The target, a DUF5655 domain-containing protein from unclassified Acidobacteriota: MEIGIVRNRLTRAIAGARERTQQRRERTVTAGRAYEQFLEVVATPLARQIASSLKAEGYSFTVFTPGGGLRLANDRGRDDFIEFALDAASEPAQVVCRVSHTHGSRTLSDERPVKPHTPPDALTEEDVLAFLLDALEPWIER

The starting nanobody: DVQLQASGGGSVQAGGSLRLSCVASQNLDSNYALGWYRQVPGSQRERVALILSLGTDYAGSVEGRFTISRDNAKNSIYLQMNNLKPEDSAVYYCRAVYRGDYWGQGTQVTVSS

In silico complex, binder last:
């Protein structure tokens, strides 16, 4: 095998790896920007309206936006909340929620997508509302 | 690709009213998050109003004075602005978000004392 053939194969493999890395970086930046828009335009305004509506019905929830994130917390629990996050590692990137419930002395936590295989810029208000209503059920059941 | 055209801006004395219109190049169904924003030179764009399923969302500074609405038959969203104040002077932009972030070109509102 000629040394030039080996060198050319290695050079192409390195170039291909660098291109894939750059493409991943670009997709991550794009997903992050779309996630910020999603929180601003859809998720945060909706969460605030839901918290206000719940308060009128006697359920106390608080909306937190720490570091540009979003958490809807049940004021009656220490670890009772729904927290939005970006899963930029999946393809396509997707929005996930960590849902934490306290049952007696135990805290149960689950993480699932708002809508599977759906990037932030394709999520609608109805998608988020349906998810939040489902996630809130344990706290509003009698 | 959605194109948005904003209109209805102008000059008005404080206490007056204006109605802004934004016409879309295609139907803006319930998948789109729709709103109005404004920008004063030297500042960032700020949210004015959004259309949401549980109701409309307004910035505190305009609540009770501004009303956002939509007319699906005309592919349009509107901003009715009543009791205008000098601090409402800005370029107003409509926005639609779904599988992209689309902005109108802006329409100037000037409120004089």

The site is mostly helical, with the target's hydrophobic Val41 and Pro45 lying among polar Gln37, Glu40, Gln49, Asp121 and Glu125. Numbering is sequential along each chain, with no antibody scheme. All structures and effects on binding here are predictions, and may be mistaken.

## Step 1: Tyr98

What happens with Tyr98→Gly in the binder's CDR3? Predicted affinity decreases sharply. The tyrosine rests against the target's Ala122 and Thr124, whereas the glycine variant finds no reliable pose. Losing the ring probably removes packing and loosens the loop.

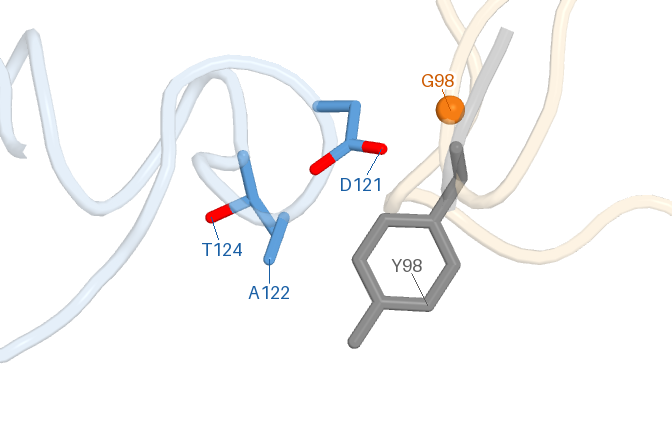
Tyr98→Gly near the target's Asp121, Ala122 and Thr124, with the old side chain gray, the new one orange and target residues blue. Throughout, dashed lines are the polar contacts of just the one model drawn; the text follows the consensus of the predictions, so the two can differ.

## Step 2: Arg99

Can Arg99→Lys, next door, trade one positive charge for another? The change is predicted to impair binding. Arginine touches the target's Ala122 and forms a backbone-to-backbone hydrogen bond with Asp121. Lysine leaves the pose uncertain, suggesting that charge alone is insufficient.

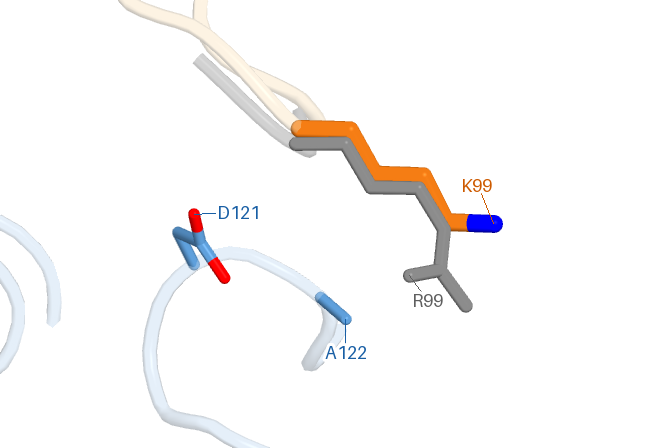
Arg99→Lys beside the target's Asp121 and Ala122.

## Step 3: Asp101

Does lengthening a CDR3 acid, Asp101→Glu, matter? The variant underperforms in silico. Aspartate hydrogen-bonds to the target's Gln37, while glutamate yields no dependable pose. The extra carbon may misplace the carboxylate.

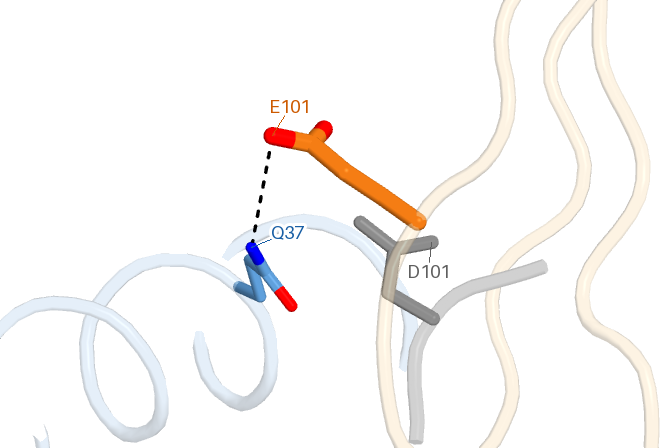
Asp101→Glu beside the target's Gln37.

## Step 4: Gly55

What does Gly55→Thr do in CDR2? It comes out far ahead in the prediction and is carried forward. Glycine only grazes the target's Gln49. Threonine packs against Gln49 and Glu125, hydrogen-bonding to the latter through both side chain and backbone, so its hydroxyl plausibly suits this acidic spot. The binder's Leu52 also shifts from Pro45 to Val42, and its Leu54 reaches Glu125.

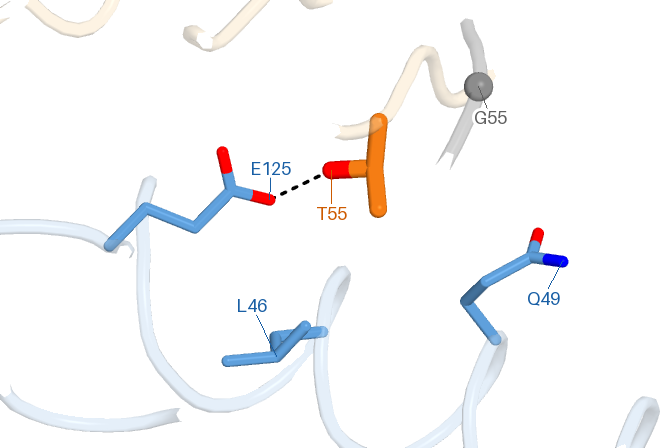
Gly55→Thr among the target's Leu46, Gln49 and Glu125.

## Step 5: Asp57

How does Asp57→Val fare, further along CDR2? Predicted affinity holds steady against the best design so far, and aspartate stays. Contact with the target's Pro45 fades, while the binder's framework Arg47 gains a hydrogen bond to the backbone of the target's Glu40. The two may offset each other.

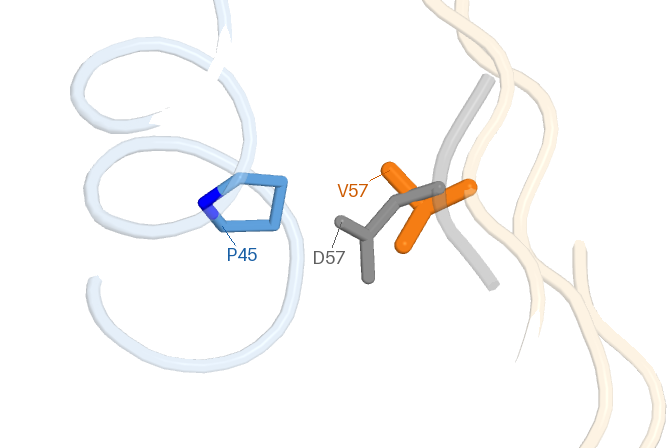
Asp57→Val beside the target's Pro45.

## Step 6: Arg95

What follows from reversing a CDR3 charge with Arg95→Glu? The variant scores far below the best design so far. Arginine forms a salt bridge with the target's Glu40. Glutamate, which gives no trustworthy pose, would probably repel that acid.

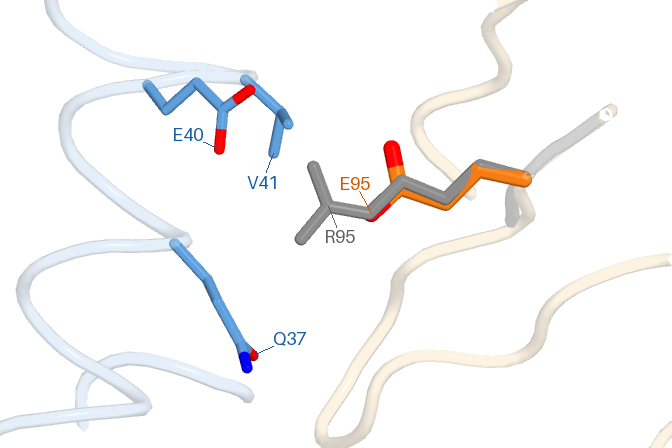
Arg95→Glu, laid onto the earlier pose, near the target's Gln37, Glu40 and Val41.

## Step 7: Leu52

What if CDR2 becomes more polar through Leu52→Asn? The change is predicted to improve binding and is kept. Leucine lies against the target's Val42 and Glu125. Asparagine retains the Glu125 contact and hydrogen-bonds to Val41's backbone, a likely source of the gain that leucine's hydrocarbon cannot supply. The binder's Gly100 also gains a backbone hydrogen bond to the target's Asp121.

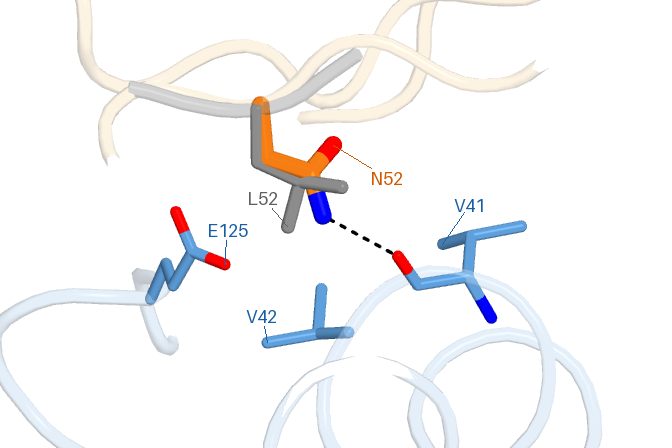
Leu52→Asn near the target's Val41, Val42 and Glu125.

## Step 8: Leu54

Does a ring in CDR2, Leu54→Phe, make a difference? The prediction is essentially level, so leucine remains. Both residues touch the target's Glu125 and Leu129, and phenylalanine adds Glu126. However, the binder's Ser53 and Thr55 each lose a hydrogen bond to Glu125, perhaps cancelling the extra packing.

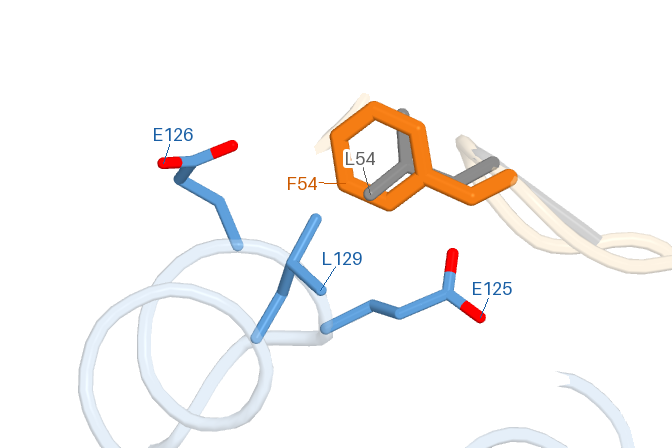
Leu54→Phe beside the target's Glu125, Glu126 and Leu129.

## Step 9: Val97

How does the target take a much larger CDR3 residue, Val97→Trp? Predicted affinity increases, making this the best design so far. Valine reaches only the target's Val41, whereas tryptophan spreads across Ala34, Gln37, Phe38, Val41 and Asp121. That broad packing seems to outweigh the loss of Glu40 as a partner for the binder's Tyr37 and Arg95. Arg95 now hydrogen-bonds to the target's Gln37 instead.

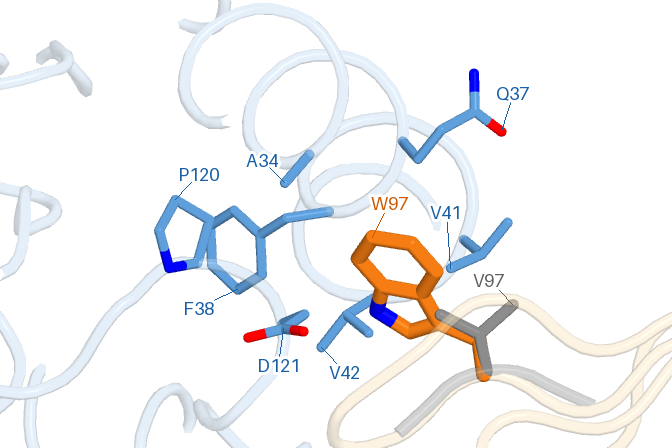
Val97→Trp among the target's Ala34, Gln37, Phe38, Val41, Val42, Pro120 and Asp121.

## Step 10: Ser53

What comes of removing a CDR2 hydroxyl with Ser53→Val? Predicted binding hardly moves, and serine is retained. The side-chain hydrogen bond to the target's Glu125 disappears, but the backbone one survives, and the binder's Thr55 picks up the target's Pro45. The hydroxyl appears dispensable.

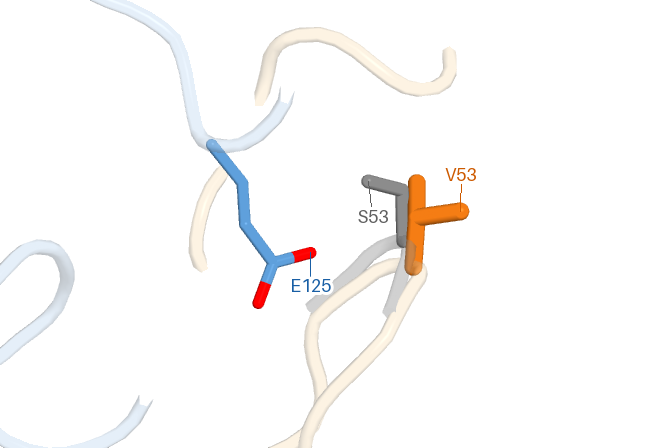
Ser53→Val beside the target's Glu125.

## Step 11: Leu50

What about enlarging a CDR2 side chain with Leu50→Phe? It comes out behind in the prediction. Leucine spans the target's Val41 and Pro45, but phenylalanine holds only Pro45, and the binder's Asn52 loses its bond to Val41's backbone. The ring may be too bulky here.

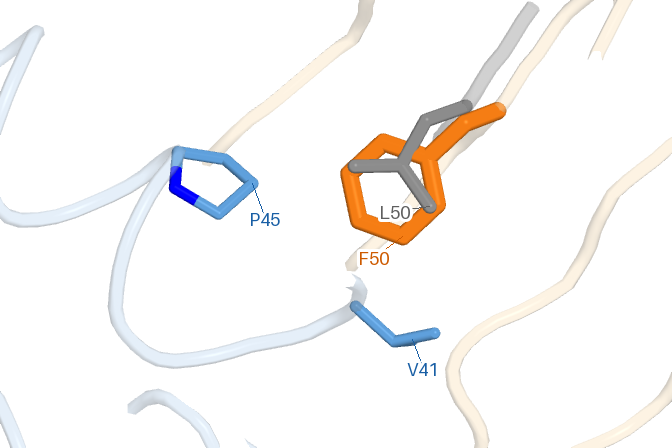
Leu50→Phe by the target's Val41 and Pro45.

## Step 12: Leu50

And shrinking it, with Leu50→Val? The two designs tie in silico, and leucine stays. Valine merely brushes the target's Val41, and the binder's Arg47 and Asn52 lose their hydrogen bonds to the target's backbone. The contacts do not explain the tie, though it suggests that Asn52's lost bond cannot alone account for phenylalanine's result.

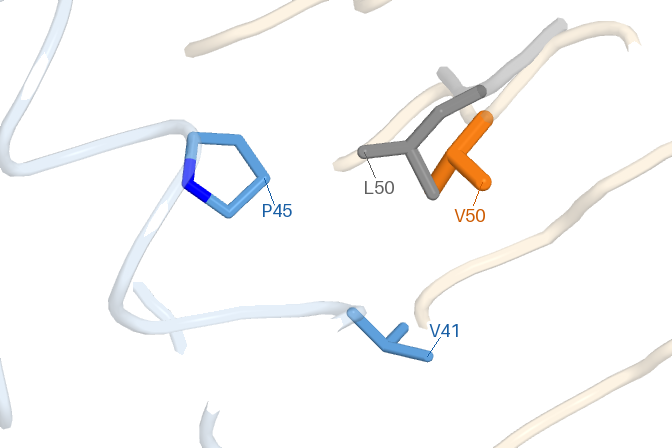
Leu50→Val by the target's Val41 and Pro45.

## Step 13: Asn31

Does CDR1 respond to Asn31→Ser? Predicted affinity is about the same, so the change is not adopted. Asparagine leans on the target's Thr124, which the shorter serine scarcely reaches. That contact probably contributes little.

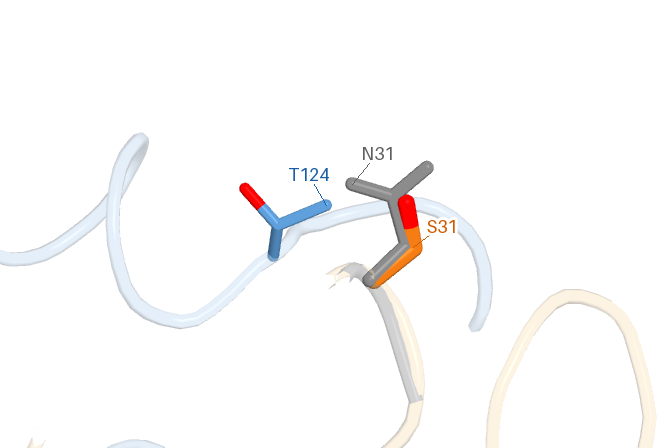
Asn31→Ser beside the target's Thr124.

## Step 14: Thr55

What does Thr55→Pro do to CDR2? It is predicted to impair binding severely. Threonine now nestles against the target's Leu46, Gln49 and Glu125, hydrogen-bonding to the last. Proline gives no convincing pose, perhaps because it donates no hydrogen bonds and constrains the loop.

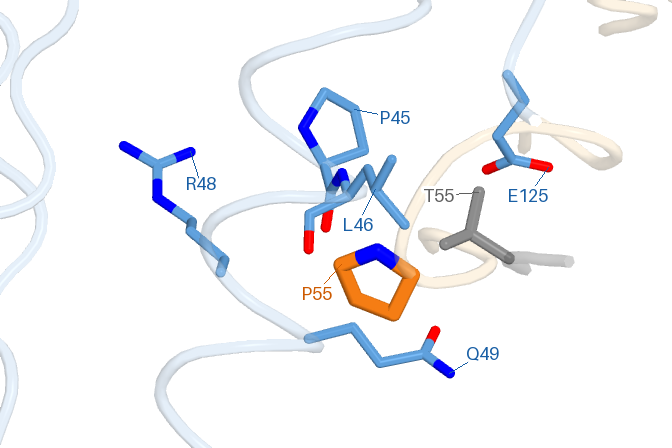
Thr55→Pro, laid onto the earlier pose, near the target's Pro45, Leu46, Arg48, Gln49 and Glu125.

## Step 15: Arg95

How would a second CDR3 tryptophan, Arg95→Trp, fare? It scores below the best design so far. Arginine's hydrogen bond to the target's Gln37 gives way to packing on Val41, while the binder's Arg47 trades its bond to Glu40's backbone for a salt bridge. Taken with the glutamate result, this suggests a preference for a flexible, positive donor.

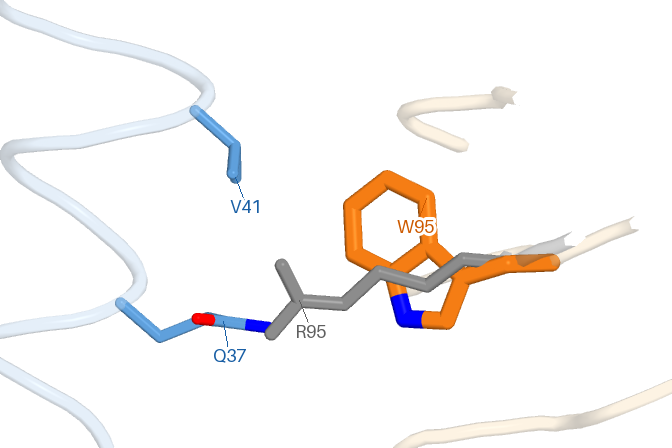
Arg95→Trp near the target's Gln37 and Val41.

## Step 16: Trp97

What happens when Trp97→Met puts a flexible chain in this CDR3 position? Predicted affinity decreases. Methionine keeps the target's Gln37 and Val41 but lets go of Ala34, Phe38 and Asp121. The binder's Arg95 regains its salt bridge with the target's Glu40, yet broad coverage apparently matters more.

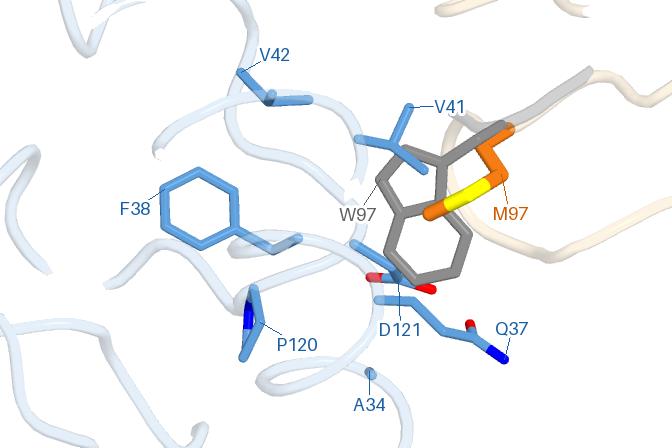
Trp97→Met among the target's Ala34, Gln37, Phe38, Val41, Val42, Pro120 and Asp121.

## Step 17: Leu50

What if this CDR2 position carries a charge, through Leu50→Asp? The variant badly underperforms in silico. Leucine's contacts with the target's Val41 and Pro45 give way to an unsettled pose. Burying a carboxylate against those nonpolar residues is probably costly.

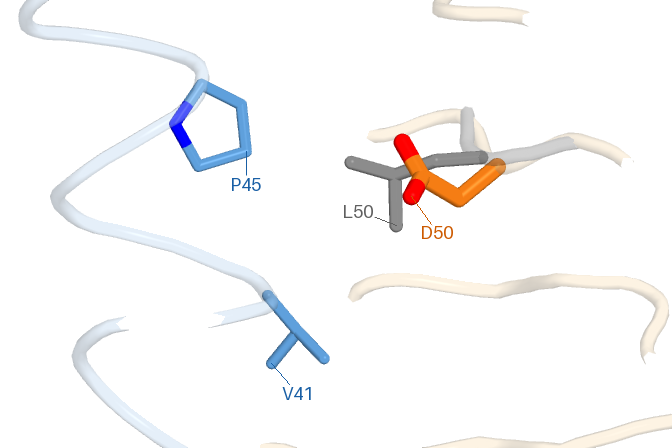
Leu50→Asp, laid onto the earlier pose, by the target's Val41 and Pro45.

## Step 18: Asp101

What is the effect of Asp101→Pro in CDR3? It comes out far behind in the prediction. Aspartate by now only skims the target's Gln37, proline makes no lasting contact, and the binder's Arg47 loses its bond to the target's Glu40 backbone. These small losses hardly explain the drop, but since glutamate also falls behind, aspartate may help shape the loop.

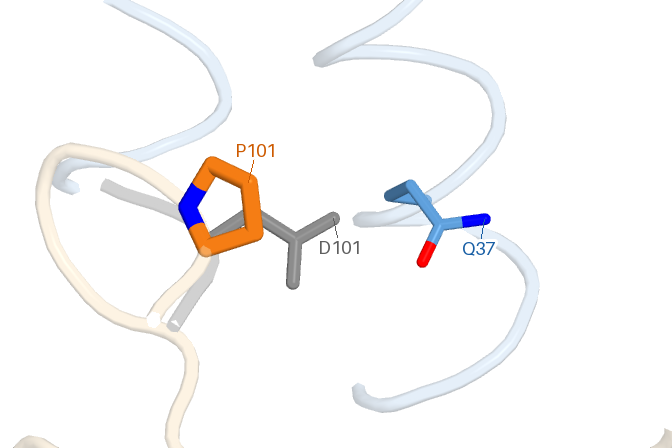
Asp101→Pro near the target's Gln37.

## The resulting design

The best design overall combines Gly55→Thr, Leu52→Asn and Val97→Trp, and is predicted, with a confidently modelled interface, to bind far better than the start: DVQLQASGGGSVQAGGSLRLSCVASQNLDSNYALGWYRQVPGSQRERVALINSLTTDYAGSVEGRFTISRDNAKNSIYLQMNNLKPEDSAVYYCRAWYRGDYWGQGTQVTVSS

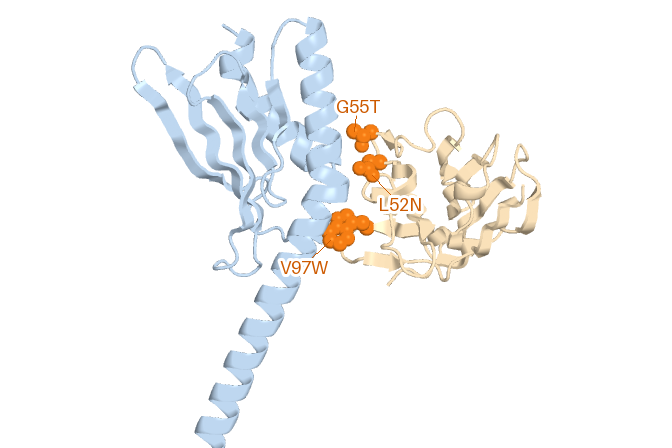
The final complex, with the target pale blue, the binder pale orange and side chains that differ from the start as orange spheres.

What does this target want? In CDR2, the predictions favor small polar side chains at 52 and 55, with asparagine bonding to the target's Val41 backbone and threonine to its Glu125. Binder position 50 suits a modest aliphatic residue facing the target's Val41 and Pro45. In CDR3, they favor a broad aromatic at 97, reaching the target's Ala34 and Phe38, along with Tyr98, arginines at 95 and 99, and Asp101.

Binder positions 31, 53, 54 and 57 each tolerate the one alternative tried. The predictions argue most strongly against acids at 50 or 95, proline at 55 or 101, and glycine at 98. They also disfavor bulky rings at 50 or 95, and even the conservative swaps at 99 and 101.